Biochemist: This site on FliS, a flagellar protein from Rhizobiaceae, mixes greasy helical side chains with charged ones. How does a minibinder cover the first kind while satisfying the second?
The target sequence is: MGYFSSRIRENLASPNGAYERAYELCERAVLLEQAISGSYKGEAIRSLSSAGEFGSWLRKLFHREKVTIHLHYYERLVFIVEELSARKRRQIDHIDDLIRIAKGRHNATDESDNRPGFNSKGIAA
The starting binder is: DLLIEIYEKGKEMYDIMGDGGFTPENREAFITVMKVLMPNLIAKFDDDDDGGYYAKFFFDFFEDEMGDDDGDEEAIKEGLEFMFDFFDKLFFQ

The two are predicted to dock like this:
Amino acid sequence: MGYFSSRIRENLASPNGAYERAYELCERAVLLEQAISGSYKGEAIRSLSSAGEFGSWLRKLFHREKVTIHLHYYERLVFIVEELSARKRRQIDHIDDLIRIAKGRHNATDESDNRPGFNSKGIAA
Amino acid sequence: DLLIEIYEKGKEMYDIMGDGGFTPENREAFITVMKVLMPNLIAKFDDDDDGGYYAKFFFDFFEDEMGDDDGDEEAIKEGLEFMFDFFDKLFFQ
């Protein structure tokens, strides 16, 4: 849509805009890595930045150090965020299945004419 | 937002478990949901913020109590309600 394209042009039109966009993606990548692995932020950034010039660039960006926002590093960061988002979605799909199964059992129990007093709402039976 | 979505799913599974009871199937399902939920809660906090520590503490407590048939059901319910009240304020206040 025009709004999405306009926001990209606006953010990349200035050095501060490009830097802030890249930093936001870095924060999102760290957040997703934490949300997938259960690691603390420091472990997450080490995991994402374990090798090469890109890794060094990413660590500096994470720590708010001055770096040049190279297009190929920015694109690689976008790819990393997309990969992590897909992995997290698979986790969510799994728990959606578990909830669906639990709902199926719960609905069947209600249809089997259970007594009203067997709820776990703290009412003594 | 994915973090809030997953939190809502955790609350949904808790409601199902409350109505259907602490059966082994419900406990196993909820533990699996908690394993996905707790990393999301930890990710809400900076490393030097006590919130991440509290989230990890809740996760460890529930895993211990939910994994044992002799677990104290009342303590589990009280702890989970405290956890949800705490994180409701973080997400919706």
């Amino acid at each position: 849509m025009g709004y999405f394209s306009s926001r990209i042009r606006e953010n990349l039109a200035s050095p501060n805009g490009a830097y802030e966009r890249a930093y936001e993606l870095c924060e999102r990548a760290v957040l997703l890595e934490q949300a997938i692995s259960g690691s603390y932020k420091g472990e997450a950034i080490r995991s994402l930045s374990s090798a090469g010039e890109f890794g060094s660039w990413l660590r500096k960006l994470f720590h708010r150090e001055k770096v040049t926002i190279h297009l190929h590093y920015y694109e690689r960061l976008v790819f990393i965020v997309e990969e992590l988002s897909a992995r997290k979605r698979r986790q969510i799909d799994h728990i959606d299945d578990l909830i669906r199964i639990a709902k199926g059992r719960h609905n069947a129990t209600d249809e089997s004419d259970n007594r009203p007093g067997f709820n776990s709402k703290g009412i003594a039976a | 937002d994915l973090l809030i979505e997953i939190y809502e799913k955790g609350k949904e599974m808790y409601d199902i478990m409350g109505d259907g009871g602490f059966t082994p199937e419900n406990r196993e399902a909820f533990i699996t949901v908690m394993k996905v939920l707790m990393p999301n809660l930890i990710a809400k906090f900076d490393d030097d913020d006590d919130g991440g520590y509290y989230a990890k503490f809740f996760f460890d407590f529930f895993e211990d109590e939910m994994g044992d048939d002799d677990g104290d059901e009342e303590a589990i319910k009280e702890g989970l309600e405290f956890m949800f009240d705490f994180f409701d304020k973080l997400f919706f206040q």

Structural biologist: It lays its first two helices against the site, with a loop alongside. All structures and binding outcomes here are predictions, with no measured affinities behind them. Each variant is compared with the template, the best design so far.

Biochemist: Do the binder substitutions Lys9 to Met and Ala29 to Val strengthen or weaken the predicted complex?

Structural biologist: They weaken it, leaving no reliable placement. In helix 1, Lys9 lies against the target's Ile95 and Ile99 and forms a salt bridge with its Asp96. Ala29, in helix 2, grazes target Leu98. Methionine cannot supply that bridge, though either substitution could be responsible.

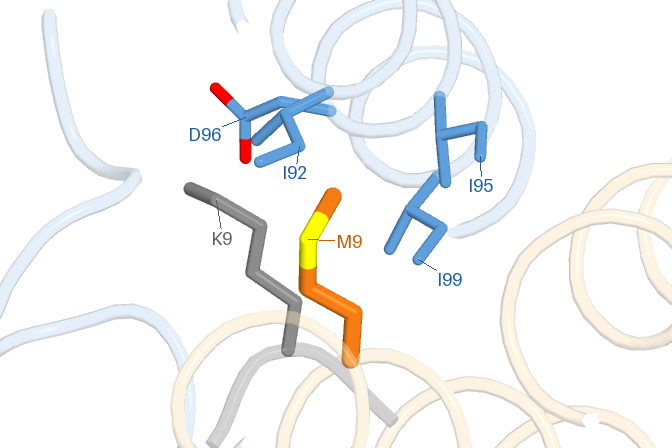
Lys9 to Met, with the old side chain gray, the new one orange, and target Ile92, Ile95, Asp96 and Ile99 blue. Throughout, dashed lines are the polar contacts of just the one model drawn; the text goes by what most predictions agree on, which may be fewer bonds.

Biochemist: Would Lys9 to Leu, Asp19 to Asn and Glu25 to Arg bind better or worse?

Structural biologist: Far worse, by prediction, with no dependable pose. Leucine also forfeits the bridge. Asp19 in helix 1 touches target His106, and Glu25 in helix 2 brushes target Arg105, which may repel an incoming arginine.

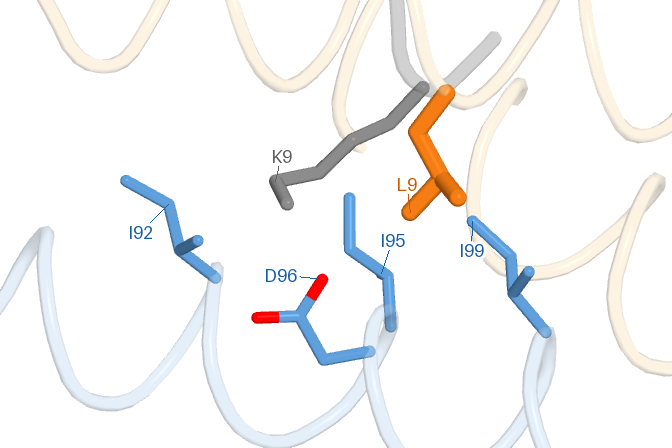
Lys9 to Leu, overlaid on the template's pose, near target Ile95, Asp96 and Ile99.

Biochemist: Is a variant with Met13 to Phe, Asn40 to Tyr and Ala43 to Val going to bind worse?

Structural biologist: Yes, much worse in the model, and its placement is uncertain. Met13 in helix 1 covers target Ile99 and Ala102. In helix 2, Asn40 hydrogen-bonds to target Lys88, and Ala43 meets target Gln34. All the replacements are bulkier, so crowding is plausible.

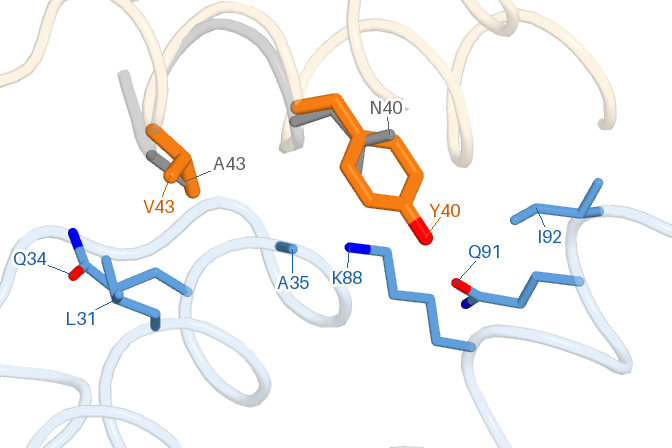
Ala43 to Val and Asn40 to Tyr, near target Gln34, Ala35 and Lys88.

Biochemist: Estimate whether Lys9 to Tyr with Ala43 to Ile improves, impairs or maintains binding.

Structural biologist: It likely impairs it severely, and no trustworthy pose emerges. Tyrosine offers target Asp96 no positive charge, and a branched isoleucine may not fit where alanine meets target Gln34.

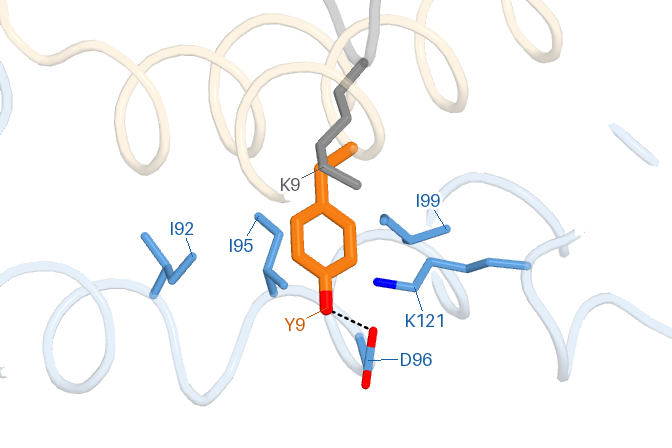
Lys9 to Tyr, beside target Ile95, Asp96 and Ile99.

Biochemist: What's the binding outcome of Leu2 to Met, Glu25 to Thr and Ala43 to Ile?

Structural biologist: A large predicted reduction, without a settled pose. Leu2, at the start of helix 1, rests on target Ile92, and threonine removes the acid near target Arg105. With Lys9 intact, suspicion of a larger residue 43 grows, though that substitution is not isolated.

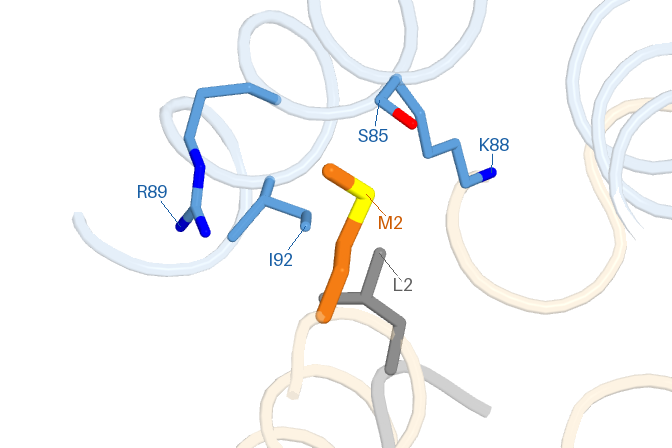
Leu2 to Met, near target Lys88, Arg89 and Ile92.

Biochemist: Does Ile16 to Trp strengthen or weaken the complex?

Structural biologist: It weakens the predicted complex. Ile16 in helix 1 touches target Ala102, and tryptophan extends to Lys103 and His106 too. However, binder Lys9 loses target Ile95 and Ile99, and binder Glu12 also loses Ile99. The large ring may lever the helix off that hydrophobic patch.

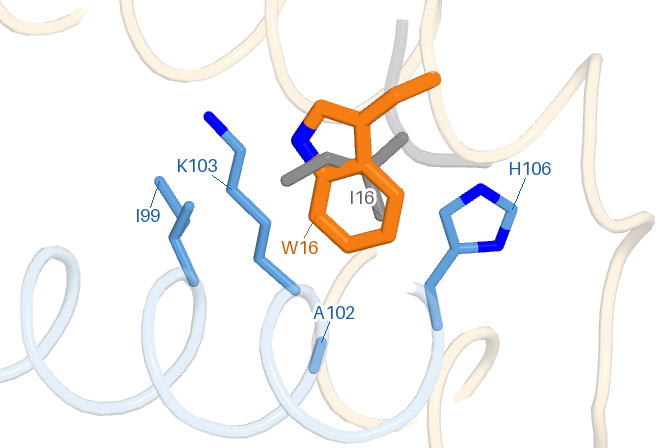
Ile16 to Trp, among target Ile99, Ala102, Lys103 and His106.

Biochemist: Would Lys9 to Met with Ala43 to Met bind better or worse?

Structural biologist: Far worse, the prediction says, with no credible placement. The charge facing target Asp96 disappears, and even a flexible side chain may be too large beside target Gln34.

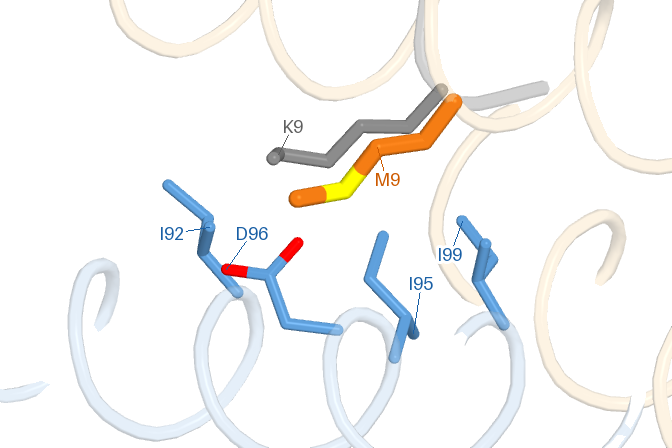
Lys9 to Met, overlaid on the template's pose, beside target Ile95, Asp96 and Ile99.

Biochemist: Is Ala29 to Arg with Val36 to Pro going to bind worse?

Structural biologist: Yes, it is predicted to be much worse, with its position unresolved. Val36 contacts target Gln91 and Ile95 from within helix 2, which proline could distort because it lacks a backbone amide hydrogen. Arginine also brings bulk and charge toward target Leu98.

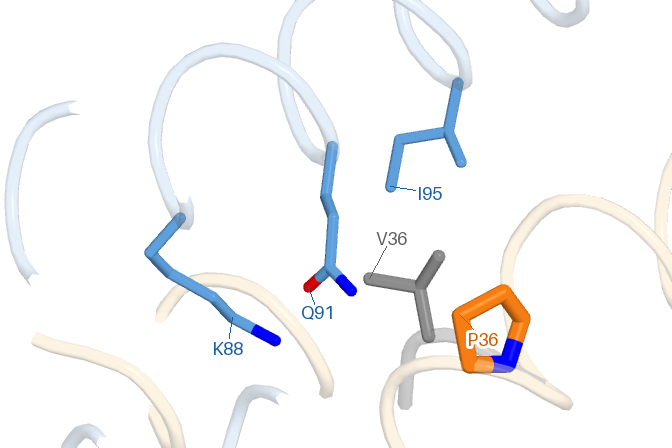
Val36 to Pro, overlaid on the template's pose, near target Lys88, Gln91 and Ile95.

Biochemist: What is your estimate for Lys9 to Glu alone?

Structural biologist: It likely impairs binding, and the pose becomes unreliable. An acid replaces the partner of target Asp96. Since the neutral replacements also appear only in poorer variants, I infer that lysine suits this spot, offering a hydrocarbon stem to the isoleucines and a positive tip to the aspartate.

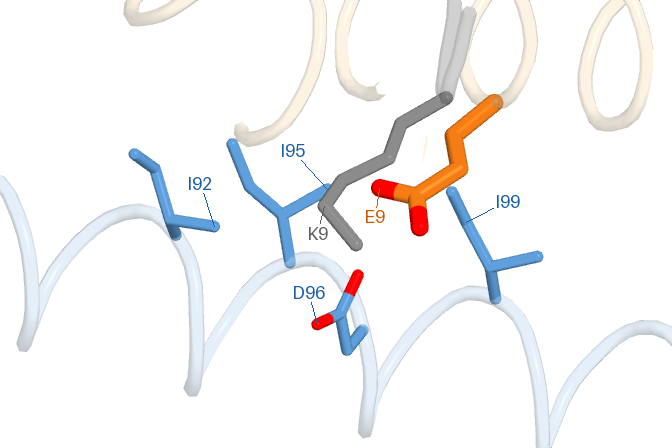
Lys9 to Glu, beside target Ile95, Asp96 and Ile99.

Biochemist: What's the outcome of Thr32 to Glu with Met66 to Leu?

Structural biologist: A predicted improvement, so both enter the template. In helix 2, glutamate keeps threonine's contact with target Leu98, while residue 66 in helix 3 has no steady target contact either way. Binder Asp46 gains target Tyr40, and binder Asp19 loses target His106. Glutamate's longer reach may help, but the credit cannot be divided.

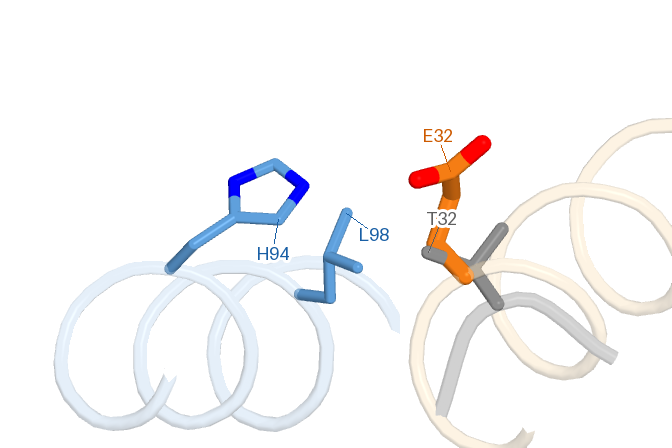
Thr32 to Glu, beside target His94 and Leu98.

Biochemist: Does Asp69 to Pro strengthen or weaken the complex?

Structural biologist: It weakens it in the model. Neither residue at this loop position steadily contacts the target. Yet binder Asp46 loses target Tyr40 and its hydrogen bonds to Gln34 and the Lys41 backbone, while binder Asp47 takes over at Tyr40 and Lys41. That indirect rearrangement may be a poor trade.

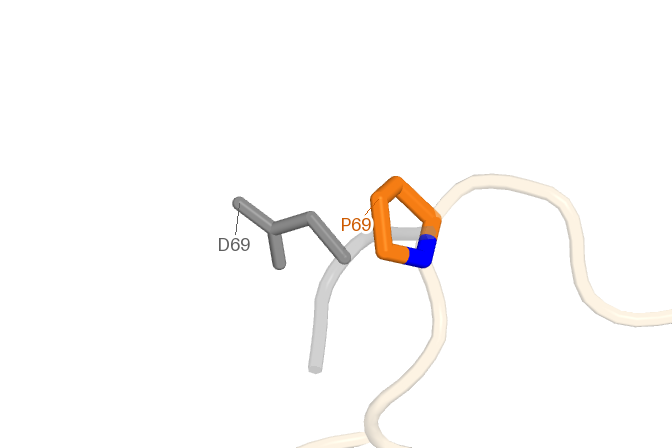
Asp69 to Pro, with no target residue close enough to draw.

Biochemist: Would Glu12 to Asn with Ile16 to Leu bind better or worse?

Structural biologist: Worse, as computed. Glu12 in helix 1 lies against target Ile99 and pairs with its Lys103, whereas asparagine loses the salt bridge and only skims Ile99. Leu16 keeps target Ala102 and Lys103 and adds His106. As with tryptophan, reaching that histidine seems insufficient.

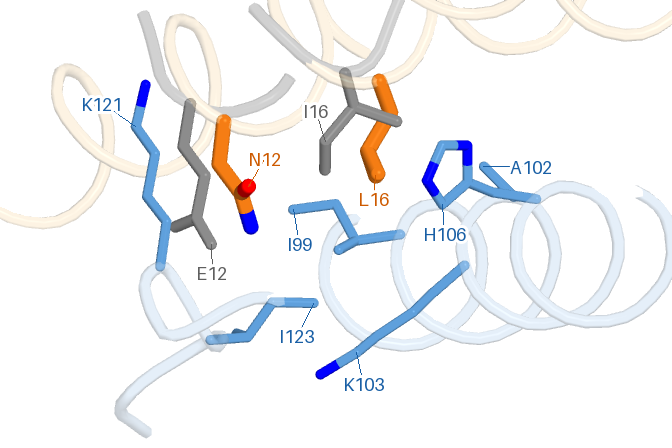
Ile16 to Leu and Glu12 to Asn, near target Ile99, Ala102, Lys103 and His106.

Biochemist: Is the combination of Leu2 to Asp, Pro39 to Asn and Asp69 to Pro going to bind worse?

Structural biologist: No, it is predicted to bind better and becomes the template. Asp2 retains target Ile92 and adds a salt bridge to its Lys88. In helix 2, Pro39 touches target Ala35 and Gly38; asparagine keeps Gly38 and hydrogen-bonds to the Ile36 backbone, which proline cannot do. Binder Val36 loses target Gln91. Pro69 still has no steady contact and is unfavorable alone in the earlier template, so the new polar interactions are the likelier explanation.

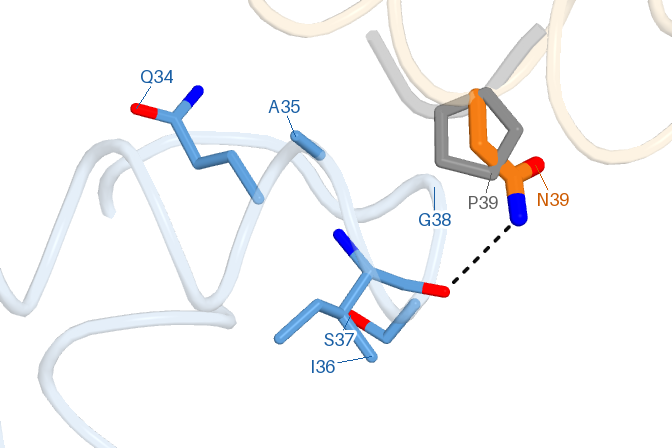
Pro39 to Asn, beside target Ala35, Ile36 and Gly38.

Biochemist: Estimate the effect of Glu12 to Asp, Glu25 to Arg and Val36 to Ser.

Structural biologist: They likely impair binding greatly. The shorter Asp12 loses target Ile99 and Lys103, suggesting that charge needs reach. Arg25 puts a positive charge against target Arg105, where glutamate has a complementary one. Small, polar Ser36 hardly reaches target Ile95, which valine covers. Each could contribute.

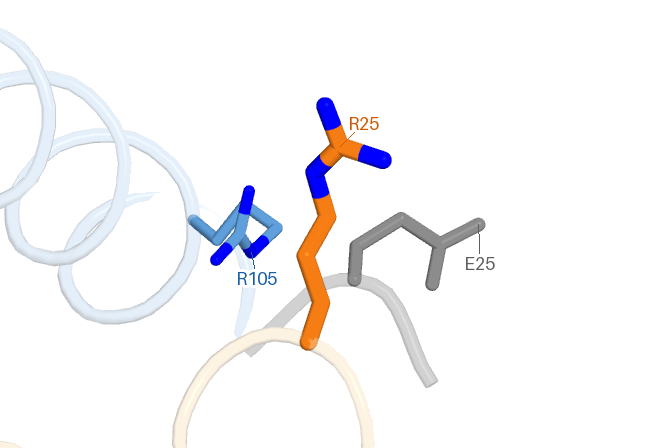
Glu25 to Arg, beside target Arg105.

Biochemist: What's the binding outcome of Glu81 to Asp?

Structural biologist: An improvement in the prediction, and it is carried forward. This shortens an acid in helix 4, but neither version makes steady contact with the target, so the contacts do not explain the gain.

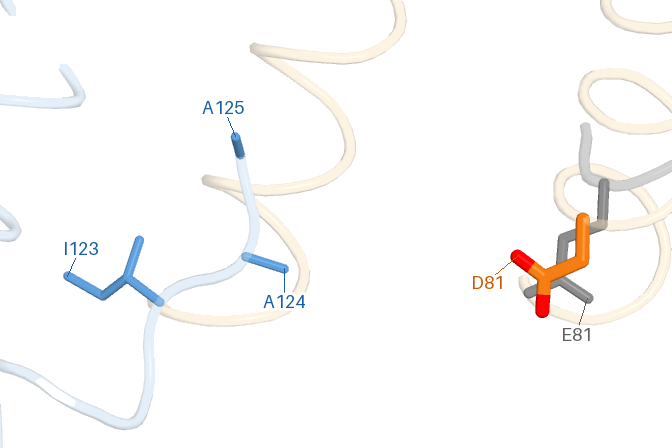
Glu81 to Asp, with target Ile123, Ala124 and Ala125.

Biochemist: Do Asp15 to Pro, Asn26 to Asp and Tyr53 to Asn strengthen or weaken the complex?

Structural biologist: They weaken it sharply in the model. In helix 2, Asp26 turns asparagine's hydrogen bond with target Arg105 into a salt bridge. But residue 53 in helix 3 loses its light touch on target Tyr40, and binder Asn39 loses its bond to the target backbone. Residue 15 has no steady target contact, though proline there may disrupt helix 1 and outweigh the new bridge.

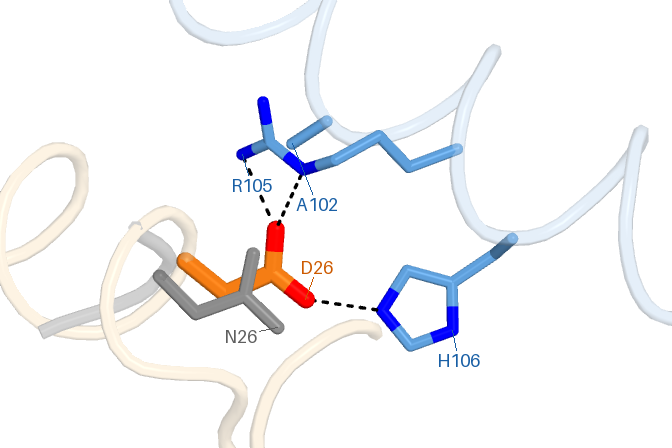
Asn26 to Asp, near target Ala102, Arg105 and His106.

Biochemist: Would Asp2 to Ser, Glu32 to Thr and Asp46 to Asn bind better or worse?

Structural biologist: Worse, by prediction. Ser2 gives up target Ile92 and the bridge to Lys88. Thr32 keeps target Leu98 but lacks the hydrogen bond that Glu32 makes to His94 in this template. In the loop, Asn46 still bonds to target Gln34 and touches Lys41, but loses Tyr40 and the Lys41 backbone bond. The acids seem useful, at least collectively.

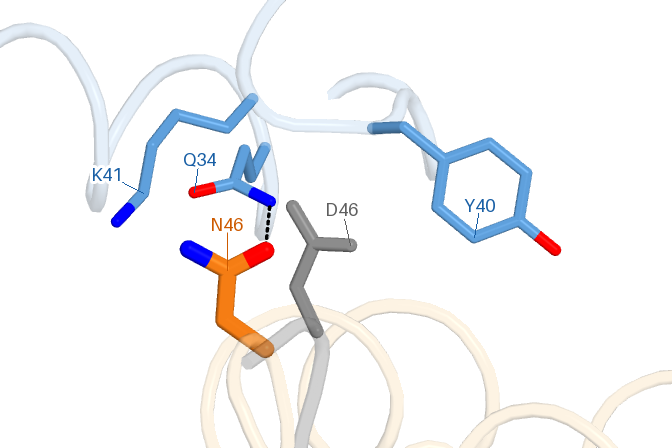
Asp46 to Asn, near target Gln34, Tyr40 and Lys41.

Biochemist: Is Asn39 to Thr with Ile42 to Gln going to bind worse?

Structural biologist: Yes, far worse as modelled. Threonine keeps target Gly38 but moves the backbone hydrogen bond from Ile36 to Ala35. Ile42 in helix 2 nestles against target Gly38 and Tyr40, which glutamine merely grazes. Lost hydrophobic cover, altered bond geometry or both may be responsible.

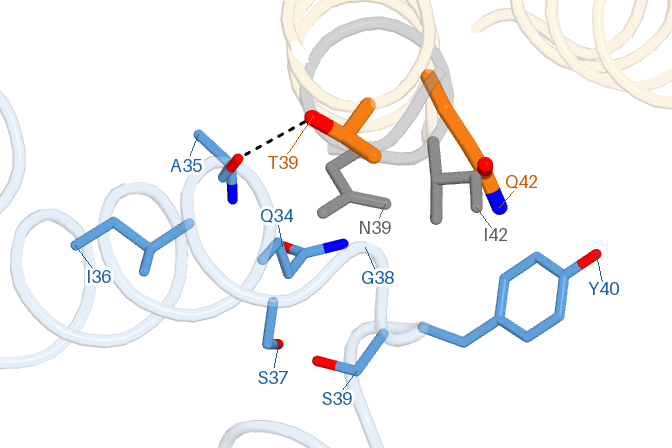
Asn39 to Thr and Ile42 to Gln, near target Ala35, Ile36, Gly38 and Tyr40.

Biochemist: Which design comes out best overall?

Structural biologist: The one carrying Leu2 to Asp, Thr32 to Glu, Pro39 to Asn, Met66 to Leu, Asp69 to Pro and Glu81 to Asp. It is predicted to bind far better than the start, with a confidently modelled interface.
Its sequence is: DDLIEIYEKGKEMYDIMGDGGFTPENREAFIEVMKVLMNNLIAKFDDDDDGGYYAKFFFDFFEDELGDPDGDEEAIKEGLDFMFDFFDKLFFQ

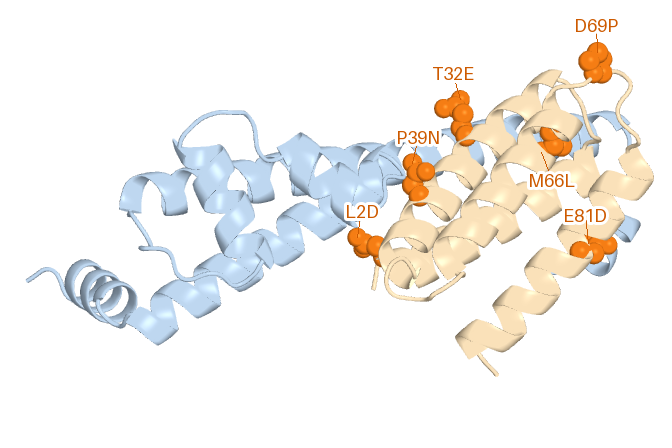
The final complex, with the target pale blue, the binder pale orange, and side chains that differ from the start as orange spheres.

Biochemist: What does this target want from a binder?

Structural biologist: The predictions favor a hydrophobic center bordered by well-placed polar groups. Binder Ile6, Met13, Ile16, Ala29, Val33 and Val36 cover the target's Ile92, Ile95, Leu98, Ile99 and Ala102, while binder Ile42 meets target Tyr40.

Around them, the favored design puts lysine at 9 for target Asp96, glutamate at 12 for Lys103 and at 32 for His94, and aspartate at 2 for Lys88 and at 46 and 47 for the region around Lys41. Asparagines at 26, 39 and 40 hydrogen-bond to the target's Arg105, Ile36 backbone and Lys88, respectively.

The predictions argue against reversing the charge at binder position 9 or putting tryptophan at 16. More tentatively, because these substitutions come in groups, they discourage neutral residues at 9, shortening 12, enlarging 43, arginine at 25, small or polar replacements at 36 and 42, and new prolines within the contacting helices.